User: A loop glycine that offers its backbone to an antibody marks this site on a DUF424 domain-containing protein from Nitrososphaerota.

The target is: MLFSTKVISASGNLMLNICDPELVDKTLHDGDTKIKINPNYYAERNVDEHEAKTLLTQCNSINMVGEKTVSLAIGLGIGSEKSIRRIEGVPFLIVFKM

The starting antibody Fv is: VH: QVQLQQSGPELVKPGASVKMSCKASGYTSKYYIIGWVKQRTGQGLEWIGEILTSFGSAYYNEKFKDKATLTADKSSNTAYMQLSSLTSEDSAVYFCARYGPGLYGTLAYWGQGTTVTVSS VL: DIELTQSPASLSASVGETVTITCRASGNIKNRLAWYQQKQGKSPQLLVYKASNLADGVPSRFSGSGSGTQYSLKINSLQPEDFGSYYCQHGFLTPPYTFGGGTKLEIK

The two are predicted to dock like this:
């Protein structure tokens, strides 16, 4: 099971952008608003599930797109189902860790 | 109130296979990982592997990768472990467990265990 | 894989005494250490997570401490219900999440 990722390091903080690879470059519509899952933010490197678990546990903030990605994070105890936003059935979740 | 209910004890012959179940109930998220732990009589605990139940994707301790097979049925909130080619070394109690919120790696919720006895 | 060396293997103590159980990891696990209590014939129960945090419902006479490779579980004012086996487990990064060999606590 593969995940599309980008890690941004700034001032000792790690930010993870992670999504289901099939969603990269897709455009979704939230009413009249277009939302593009931009490869520049999400597609630096594909990783397997084991490495995805490592990144999810290490990073301080996490931006997630896709059912597979969100399912993994919540299964690890990262984030809450209550915070999921769905756009055209695609789940989005943002987590900031202390 | 997460509860993990495991299937009953098994008495099996060497060389056979056994499949046990772990049903999650209570206020359980559909997004969870089930871990599995072995304990032989009078001995310590061994981590076998884990499964992300929504997708059925499993990860195994290298020691158990040729012994145990983890599966899940998300419609019934049930995880399964099958043990193959049973020997006396497989006689043990097998626990399923779930990691705590924010506690990946730490097993907060445990089933009651399934006892497997491999008779010669 | 991280190995955990737990000591002592067995321990006898009287009600009211203070006991300490230790767990040494083969590498730095950055406080990702849990302690479990297991009474005979029962499932393990989480006592301590992240080295020093008590799980819900655990009496305050239990405390965990340590860092790096050295960790301890302390039980102050031992009670009769504290009999059983105690296990440490690391939860650092990714599996396998190995356990210590256990400590059997017997009341004398």
């Amino acid at each position: 099971m593969l995940f599309s990722t980008k890690v941004i390091s700034a001032s000792g903080n790690l930010m993870l952008n992670i999504c289901d690879p099939e969603l990269v470059d897709k455009t979704l519509h939230d009413g009249d608003t277009k939302i593009k899952i931009n490869p520049n933010y999400y597609a630096e490197r594909n990783v397997d599930e084991h490495e995805a678990k490592t990144l999810l546990t290490q990073c301080n903030s996490i931006n997630m797109v896709g059912e597979k990605t969100v399912s993994l994070a919540i299964g690890l105890g990262i984030g809450s189902e209550k915070s999921i936003r769905r756009i055209e059935g695609v789940p989005f979740l943002i987590v900031f860790k202390m | 109130q997460v509860q993990l209910q495991q299937s009953g004890p098994e008495l099996v012959k060497p060389g056979a296979s056994v499949k046990m179940s772990c049903k999650a109930s209570g206020y359980t998220s559909k997004y969870y990982i089930i871990g599995w732990v072995k304990q032989r009589t009078g001995q310590g605990l061994e981590w076998i592997g884990e499964i992300l139940t929504s997708f059925g994707s499993a990860y195994y301790n290298e020691k158990f990768k040729d012994k145990a097979t983890l599966t899940a049925d998300k419609s019934s909130n049930t995880a399964y472990m099958q043990l193959s080619s049973l020997t006396s070394e497989d006689s043990a109690v097998y626990f399923c467990a779930r990691y705590g919120p924010g506690l990946y790696g730490t097993l907060a919720y445990w089933g009651q265990g399934t006892t497997v006895t491999v008779s010669s | 894989d991280i190995e955990l060396t737990q000591s002592p293997a067995s321990l006898s103590a009287s009600v009211g005494e203070t006991v300490t159980i230790t767990c040494r990891a083969s590498g730095n696990i950055k406080n990702r250490l849990a302690w479990y209590q297991q009474k005979q014939g029962k499932s393990p129960q989480l006592l301590v997570y992240k080295a020093s945090n008590l799980a819900d419902g655990v009496p305050s006479r239990f405390s965990g401490s340590g860092s790096g490779t050295q960790y301890s579980l302390k039980i102050n004012s031992l009670q009769p219900e504290d009999f059983g086996s105690y296990y440490c487990q690391h939860g650092f990064l990714t599996p396998p999440y190995t356990f210590g060999g256990g400590t059997k606590l017997e009341i004398k």

How do they meet?

Advisor: All structures and binding effects here are computed by a prediction model, not measured in a laboratory. With each chain numbered sequentially, that glycine is target Gly77, hydrogen-bonded to the backbone of VH Gly102. CDR-H1 and CDR-H2 cover the target helix from Glu67 to Leu76, while CDR-H2 and CDR-L3 reach the helix carrying target His50, Lys53 and Thr54.

User: VH Ile33 in CDR-H1 rests against target Gly75 and Leu76, and VL Thr94 in CDR-L3 against target Thr54. Summarise the binding consequence of VH Ile33Leu + VL Thr94Leu.

Advisor: Greatly reduced binding is predicted. No reliable complex emerges. Leucine may fit either spot poorly, but the two effects cannot be separated.

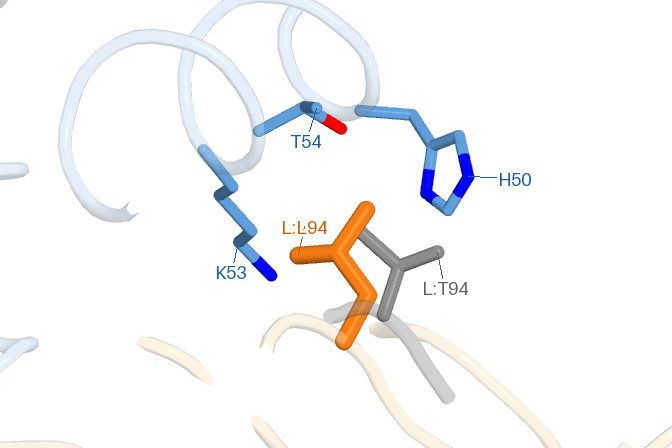
VL Thr94Leu near target His50, Lys53 and Thr54, with the old side chain gray, the new one orange and target residues blue. In every panel, a dashed line is a polar contact in that particular model; only those that persist from model to model count as bonds in the text.

User: In CDR-H2, VH Ser54 grazes target Ser71 and VH Tyr59 lies against target His50. Would VH Ser54Tyr + VH Tyr59His be a gain or a loss?

Advisor: A predicted loss. The antibody's placement becomes uncertain. Crowding from the new tyrosine or poorer packing against target His50 could be responsible.

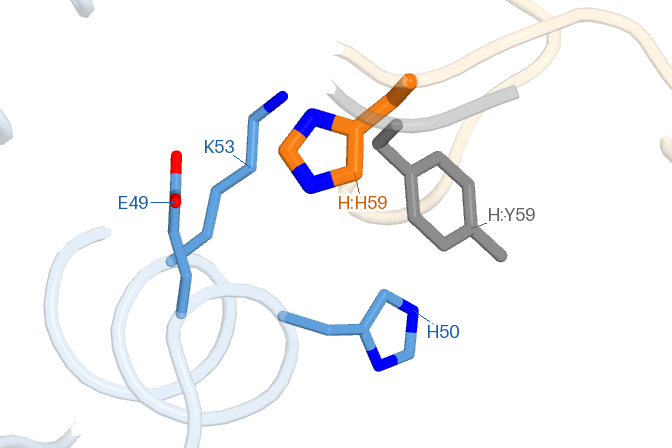
VH Tyr59His with target Glu49, His50 and Lys53.

User: Any binding penalty from VL Thr94Ser, at the threonine touching target Thr54?

Advisor: None; it's a predicted bonus, and this variant becomes the parent. The serine hydrogen-bonds to target His50 and Thr54 and leans on that histidine, while the VL Leu93 backbone gains a bond to target Thr57. Dropping a methyl group probably lets the loop settle closer.

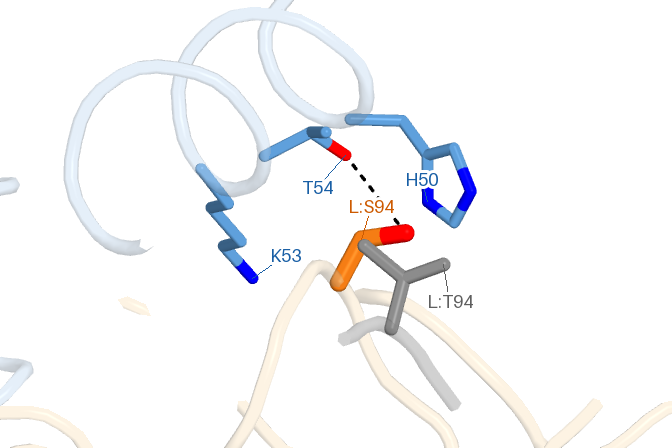
VL Thr94Ser with target His50, Lys53 and Thr54.

User: VH Leu52 in CDR-H2 sits against target Ser71 and Leu72. Sum up the effect of VH Leu52Phe.

Advisor: Sharply reduced binding, by prediction. The model finds no dependable arrangement, which suggests the ring is too bulky for this spot on the helix.

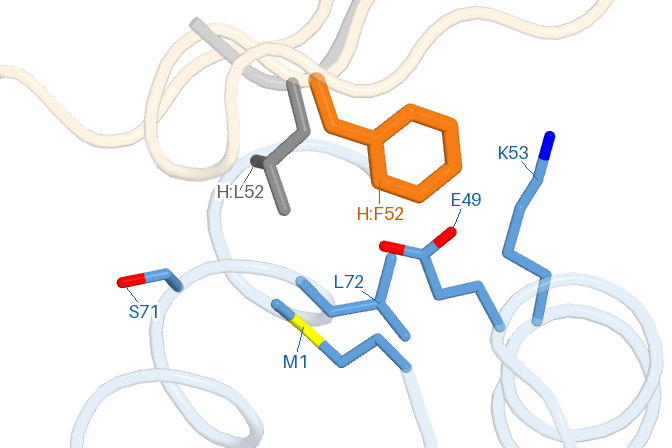
VH Leu52Phe with target Met1, Glu49, Lys53, Ser71 and Leu72.

User: VL Arg32 in CDR-L1 lies near target Lys97, another positive charge. Is VL Arg32Gln a gain or a loss?

Advisor: Neither, as modelled, so the parent keeps arginine. Glutamine makes no lasting target contact, and any relief from repulsion seems too small to matter in this parent.

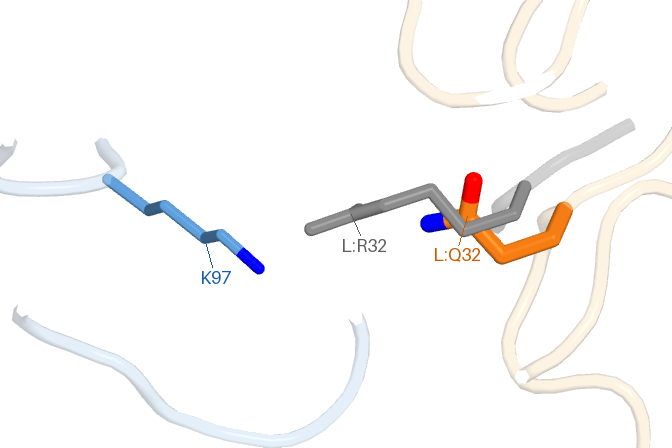
VL Arg32Gln with target Lys97.

User: VH Gly100 in CDR-H3 just brushes target Gly77. Any penalty from VH Gly100Ile?

Advisor: Yes, a large predicted penalty. Isoleucine finds no stable partner, and VL Ser94 loses its bond and packing with target His50. A branched side chain may reshape the loop and shift the whole antibody.

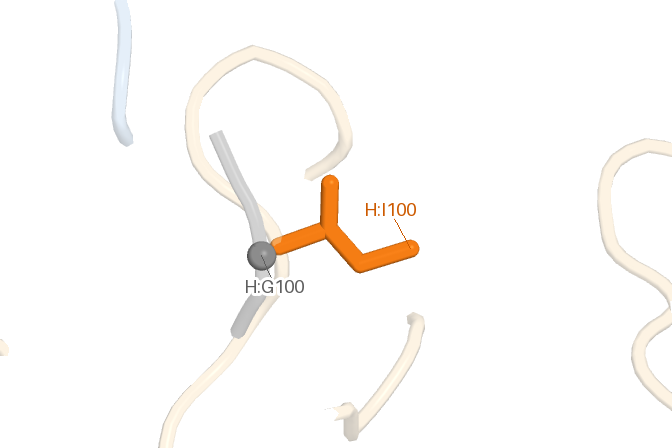
VH Gly100Ile, with the old binder laid onto the new pose and no target residue close enough to draw.

User: VH Leu103 shares a backbone hydrogen bond with target Gly77, and VL Ser94 bonds to target His50 and Thr54. Summarise the consequence of VH Leu103Gly + VL Ser94Thr.

Advisor: Much weaker predicted binding. No trustworthy complex results. The VL mutation undoes the earlier gain, and glycine may also loosen CDR-H3, though its share is unknown.

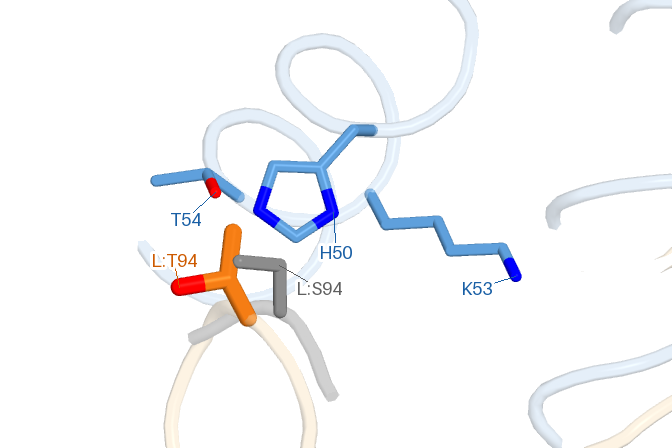
VL Ser94Thr, laid onto the earlier design's pose, with target His50, Lys53 and Thr54.

User: VH Tyr99 in CDR-H3 covers target Gly75 and Leu76, while VL Gly91 in CDR-L3 skims target Thr57. Would VH Tyr99Phe + VL Gly91Asp be a gain or a loss?

Advisor: A heavy computed loss. The binding mode is unresolved. Either the missing hydroxyl or a charge placed in tight surroundings could contribute.

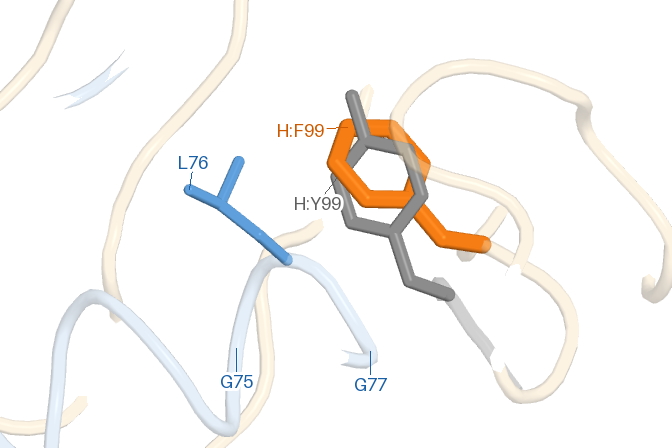
VH Tyr99Phe with target Gly75, Leu76 and Gly77.

User: VH Phe55 in CDR-H2 contacts target Met1, Lys68 and Ser71. Any penalty from VH Phe55Met?

Advisor: Yes, a severe one in the prediction. Methionine reaches the same residues, so the contacts don't explain it. A flat, rigid ring may fit better than a flexible chain.

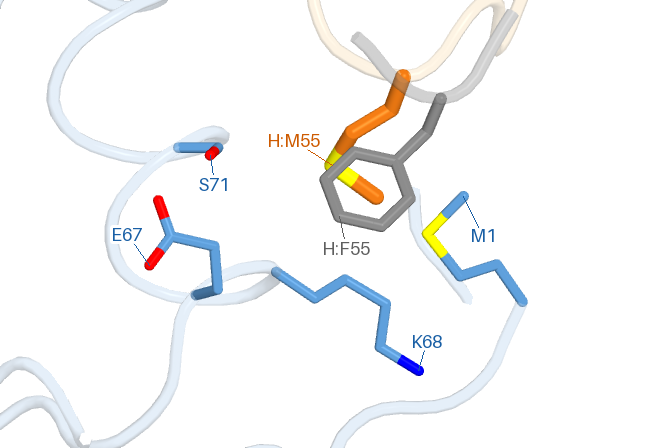
VH Phe55Met with target Met1, Glu67, Lys68 and Ser71.

User: VL Lys30 in CDR-L1 has no persistent target contact. What is the binding consequence of VL Lys30Tyr?

Advisor: Greatly reduced binding is expected. The model cannot place this variant reliably, and no direct contact of the lysine accounts for that.

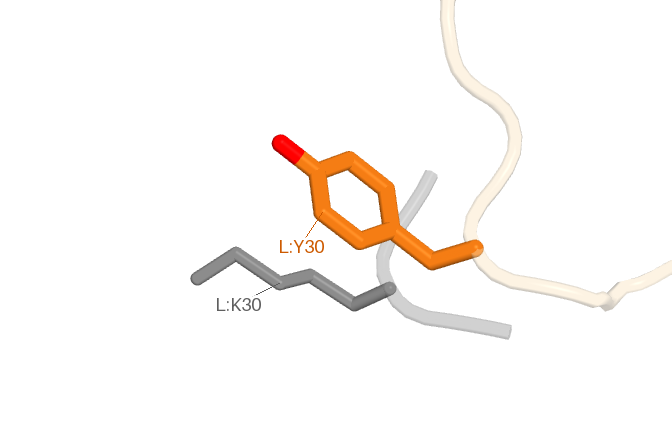
VL Lys30Tyr, with no target residue close enough to draw.

User: In CDR-H3, VH Pro101 grazes target Gly77, while VH Tyr104 bonds to it backbone to backbone and rests on target Lys97. Is VH Pro101Glu + VH Tyr104Lys a gain or a loss?

Advisor: A predicted gain, and both mutations enter the parent. The glutamate hydrogen-bonds to target Ser80. The lysine keeps the Gly77 bond, lies along target Thr57 and Ile78, and bonds to the backbone of target Thr57 and Cys59. VL Arg32 also bonds to the Thr57 backbone, while VL Leu93 loses its bond to that residue. Lysine's charge plausibly suits the free carbonyls at a helix end, but this variant cannot apportion credit.

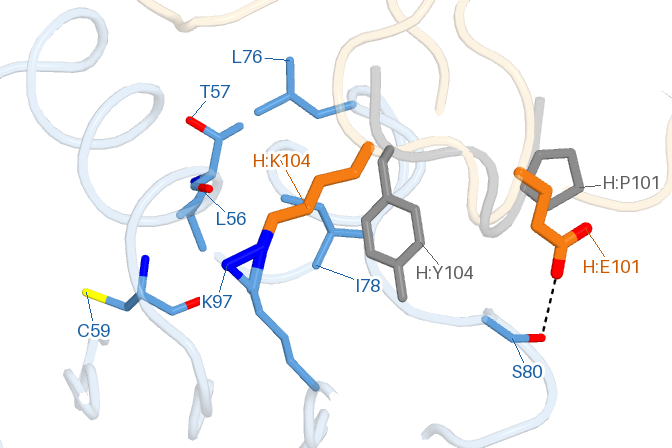
VH Pro101Glu + VH Tyr104Lys with target Thr57, Cys59, Ile78, Ser80 and Lys97.

User: VL Phe92 in CDR-L3 hardly reaches target Gln58. Any penalty from VL Phe92Leu?

Advisor: None predicted, and no bonus either, so the parent stands. Leucine brushes target Thr54 and Thr57, and VH Ser57 picks up contact with target Met1. The ring appears peripheral.

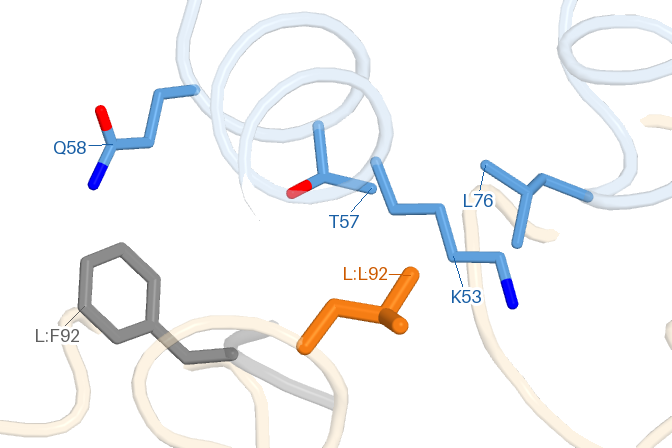
VL Phe92Leu with target Lys53, Thr57, Gln58 and Leu76.

User: Summarise VH Tyr99Phe alone, at the tyrosine covering target Gly75 and Leu76.

Advisor: Reduced binding, as computed. Phenylalanine keeps both contacts and VL Phe92 gains one with target Thr57, so the contacts leave the loss unexplained. The hydroxyl may help support the antibody's own loops.

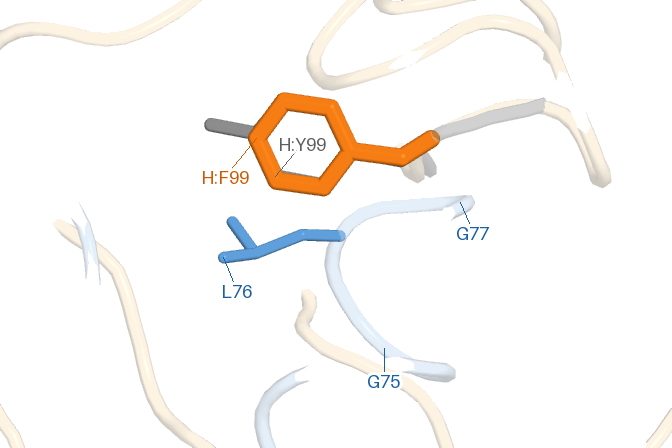
VH Tyr99Phe with target Gly75, Leu76 and Gly77.

User: VL Arg32 now hydrogen-bonds to the backbone of target Thr57. Would VL Arg32Gln be a gain or a loss in this parent?

Advisor: A modelled gain, and it is carried forward. Glutamine itself holds no steady contact, but CDR-L3 engages more fully: the backbones of VL Leu93 and VL Ser94 bond to target Thr57 and Thr54 respectively, and VL Pro95 meets target Lys53. Arginine may have competed with VH Lys104 for the same helix end, which would explain why the mutation is neutral without that lysine.

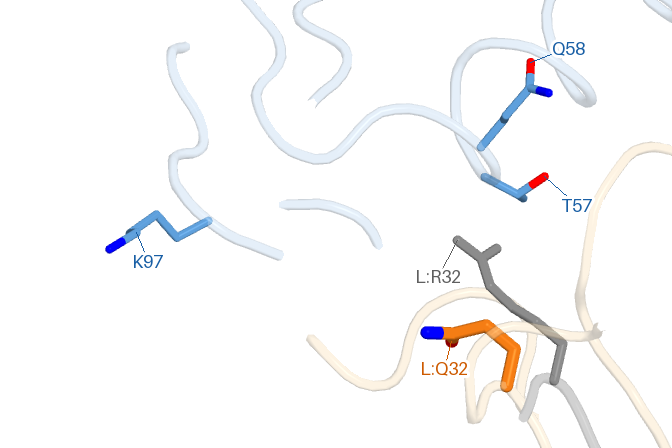
VL Arg32Gln with target Thr57, Gln58 and Lys97.

User: VH Leu52 still sits against target Ser71 and Leu72. Any penalty from VH Leu52Phe here?

Advisor: Yes, again a large predicted penalty. No convincing complex forms. The same result in different parents points to a local limit on size or shape.

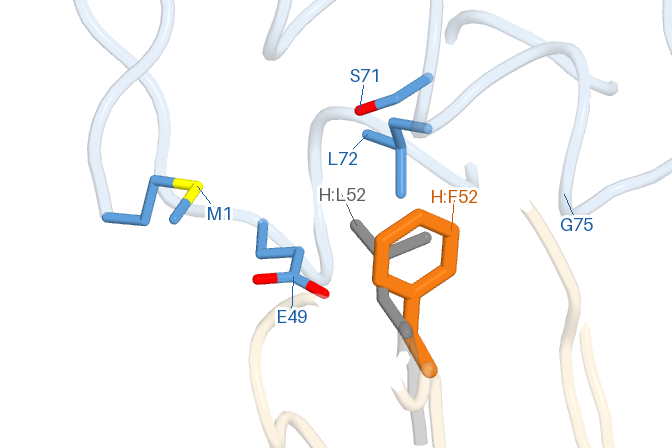
VH Leu52Phe with target Met1, Glu49, Ser71, Leu72 and Gly75.

User: Sum up VH Tyr99Gly, at the ring lying over target Gly75 and Leu76.

Advisor: Far weaker binding is predicted. The docking becomes uncertain, probably because glycine gives up the packing and frees the loop. Since phenylalanine also falls short, both ring and hydroxyl seem to matter.

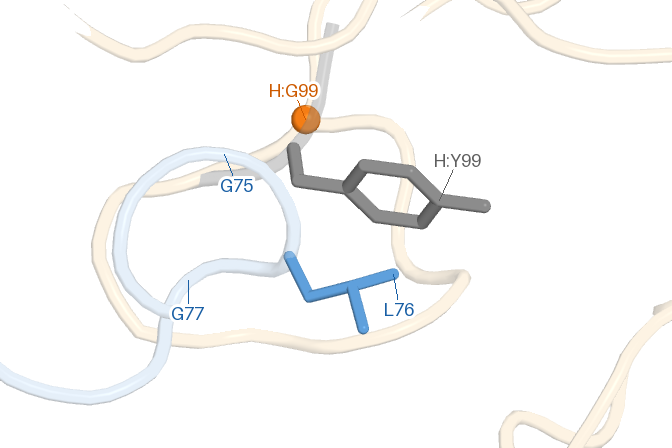
VH Tyr99Gly, laid onto the earlier design's pose, with target Gly75, Leu76 and Gly77.

User: VH Lys104 bonds to the backbone of target Thr57 and Gly77 and lies along target Thr57 and Ile78. Is VH Lys104Tyr a gain or a loss?

Advisor: A predicted loss. Tyrosine retains the Gly77 bond and touches target Ile78 and Lys97, but lets go of Thr57. VL Leu93 loses its hold on target Thr54 and Thr57, and VL Ser94 its backbone bond to Thr54. With VH Glu101 unchanged, this isolates a benefit of lysine, which likely steadies the helix against CDR-L3.

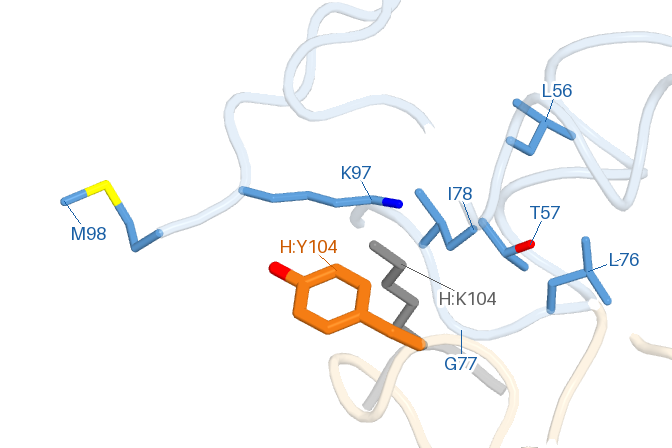
VH Lys104Tyr with target Thr57, Gly77, Ile78 and Lys97.

User: VH Phe55 now touches target Met1, Glu67, Lys68 and Ser71, and VH Lys104 holds target Thr57, Gly77 and Ile78. Any penalty from VH Phe55Leu + VH Lys104Tyr?

Advisor: Yes, a steep computed penalty. Leucine reaches only target Met1 and Lys68, and tyrosine again releases target Thr57. VH Leu103 loses its bond to target Gly77 and VL Leu93 its contacts with target Thr54 and Thr57, although the VL Phe92 backbone gains a bond to Thr57. The drop exceeds that from VH Lys104Tyr alone, suggesting again that the VH Phe55 ring matters.

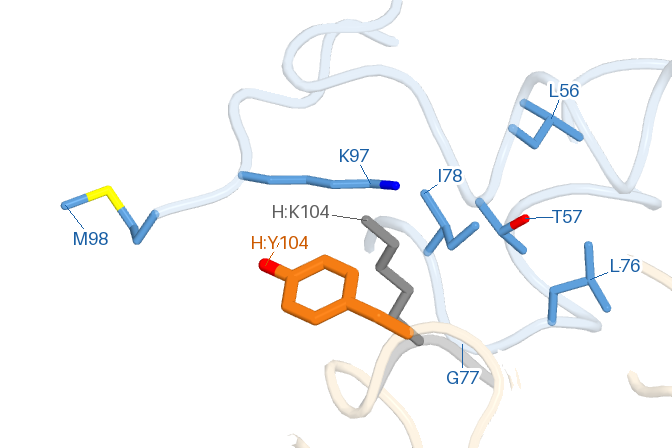
VH Lys104Tyr with target Thr57, Gly77, Ile78 and Lys97.

User: Which design comes out best overall?

Advisor: The one carrying VH Pro101Glu + VH Tyr104Lys + VL Arg32Gln + VL Thr94Ser. It is predicted to bind far better than the start, with a confidently modelled interface.

Its sequence is: VH: QVQLQQSGPELVKPGASVKMSCKASGYTSKYYIIGWVKQRTGQGLEWIGEILTSFGSAYYNEKFKDKATLTADKSSNTAYMQLSSLTSEDSAVYFCARYGEGLKGTLAYWGQGTTVTVSS VL: DIELTQSPASLSASVGETVTITCRASGNIKNQLAWYQQKQGKSPQLLVYKASNLADGVPSRFSGSGSGTQYSLKINSLQPEDFGSYYCQHGFLSPPYTFGGGTKLEIK

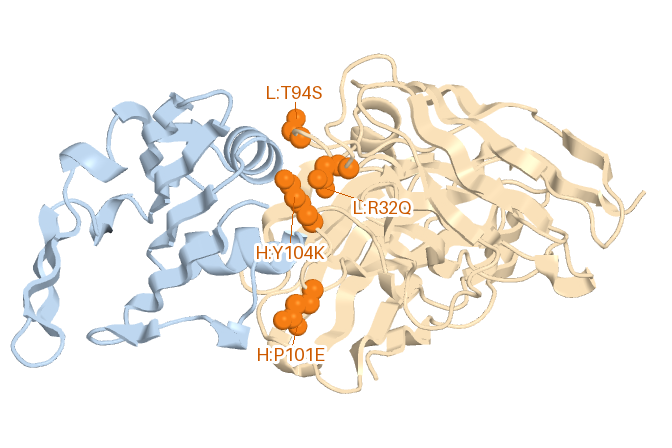
The whole final complex, with the target pale blue, the binder pale orange and side chains that differ from the start as orange spheres.

User: What does this target want from a binder?

Advisor: The predictions favor a CDR-H3 whose backbone, from VH Gly102 to Gly105, pairs with target Leu76 and Gly77. They favor lysine at VH 104 to reach the backbone of target Thr57, alongside neutral glutamine rather than arginine at VL 32. At VL 94 they prefer a small hydroxyl side chain, serine, for target His50 and Thr54. VH Glu101 adds a bond to target Ser80, though its own worth is not isolated.

Along the other helix, they favor phenylalanine at VH 55, leucine at VH 52 and a complete tyrosine at VH 99. VH Tyr31, bonded to target Glu67 and Arg86, and the salt bridge from VH Glu50 to target Lys53 also carry the modelled interface, but no variant tests them.

The predictions disfavor phenylalanine at VH 52, aliphatic replacements at VH 55, trimming VH Tyr99 and a branched side chain at VH 100. Even a residue with no steady target contact, such as VL Lys30, can be costly to change, and a mutation's predicted value can depend on the parent that receives it.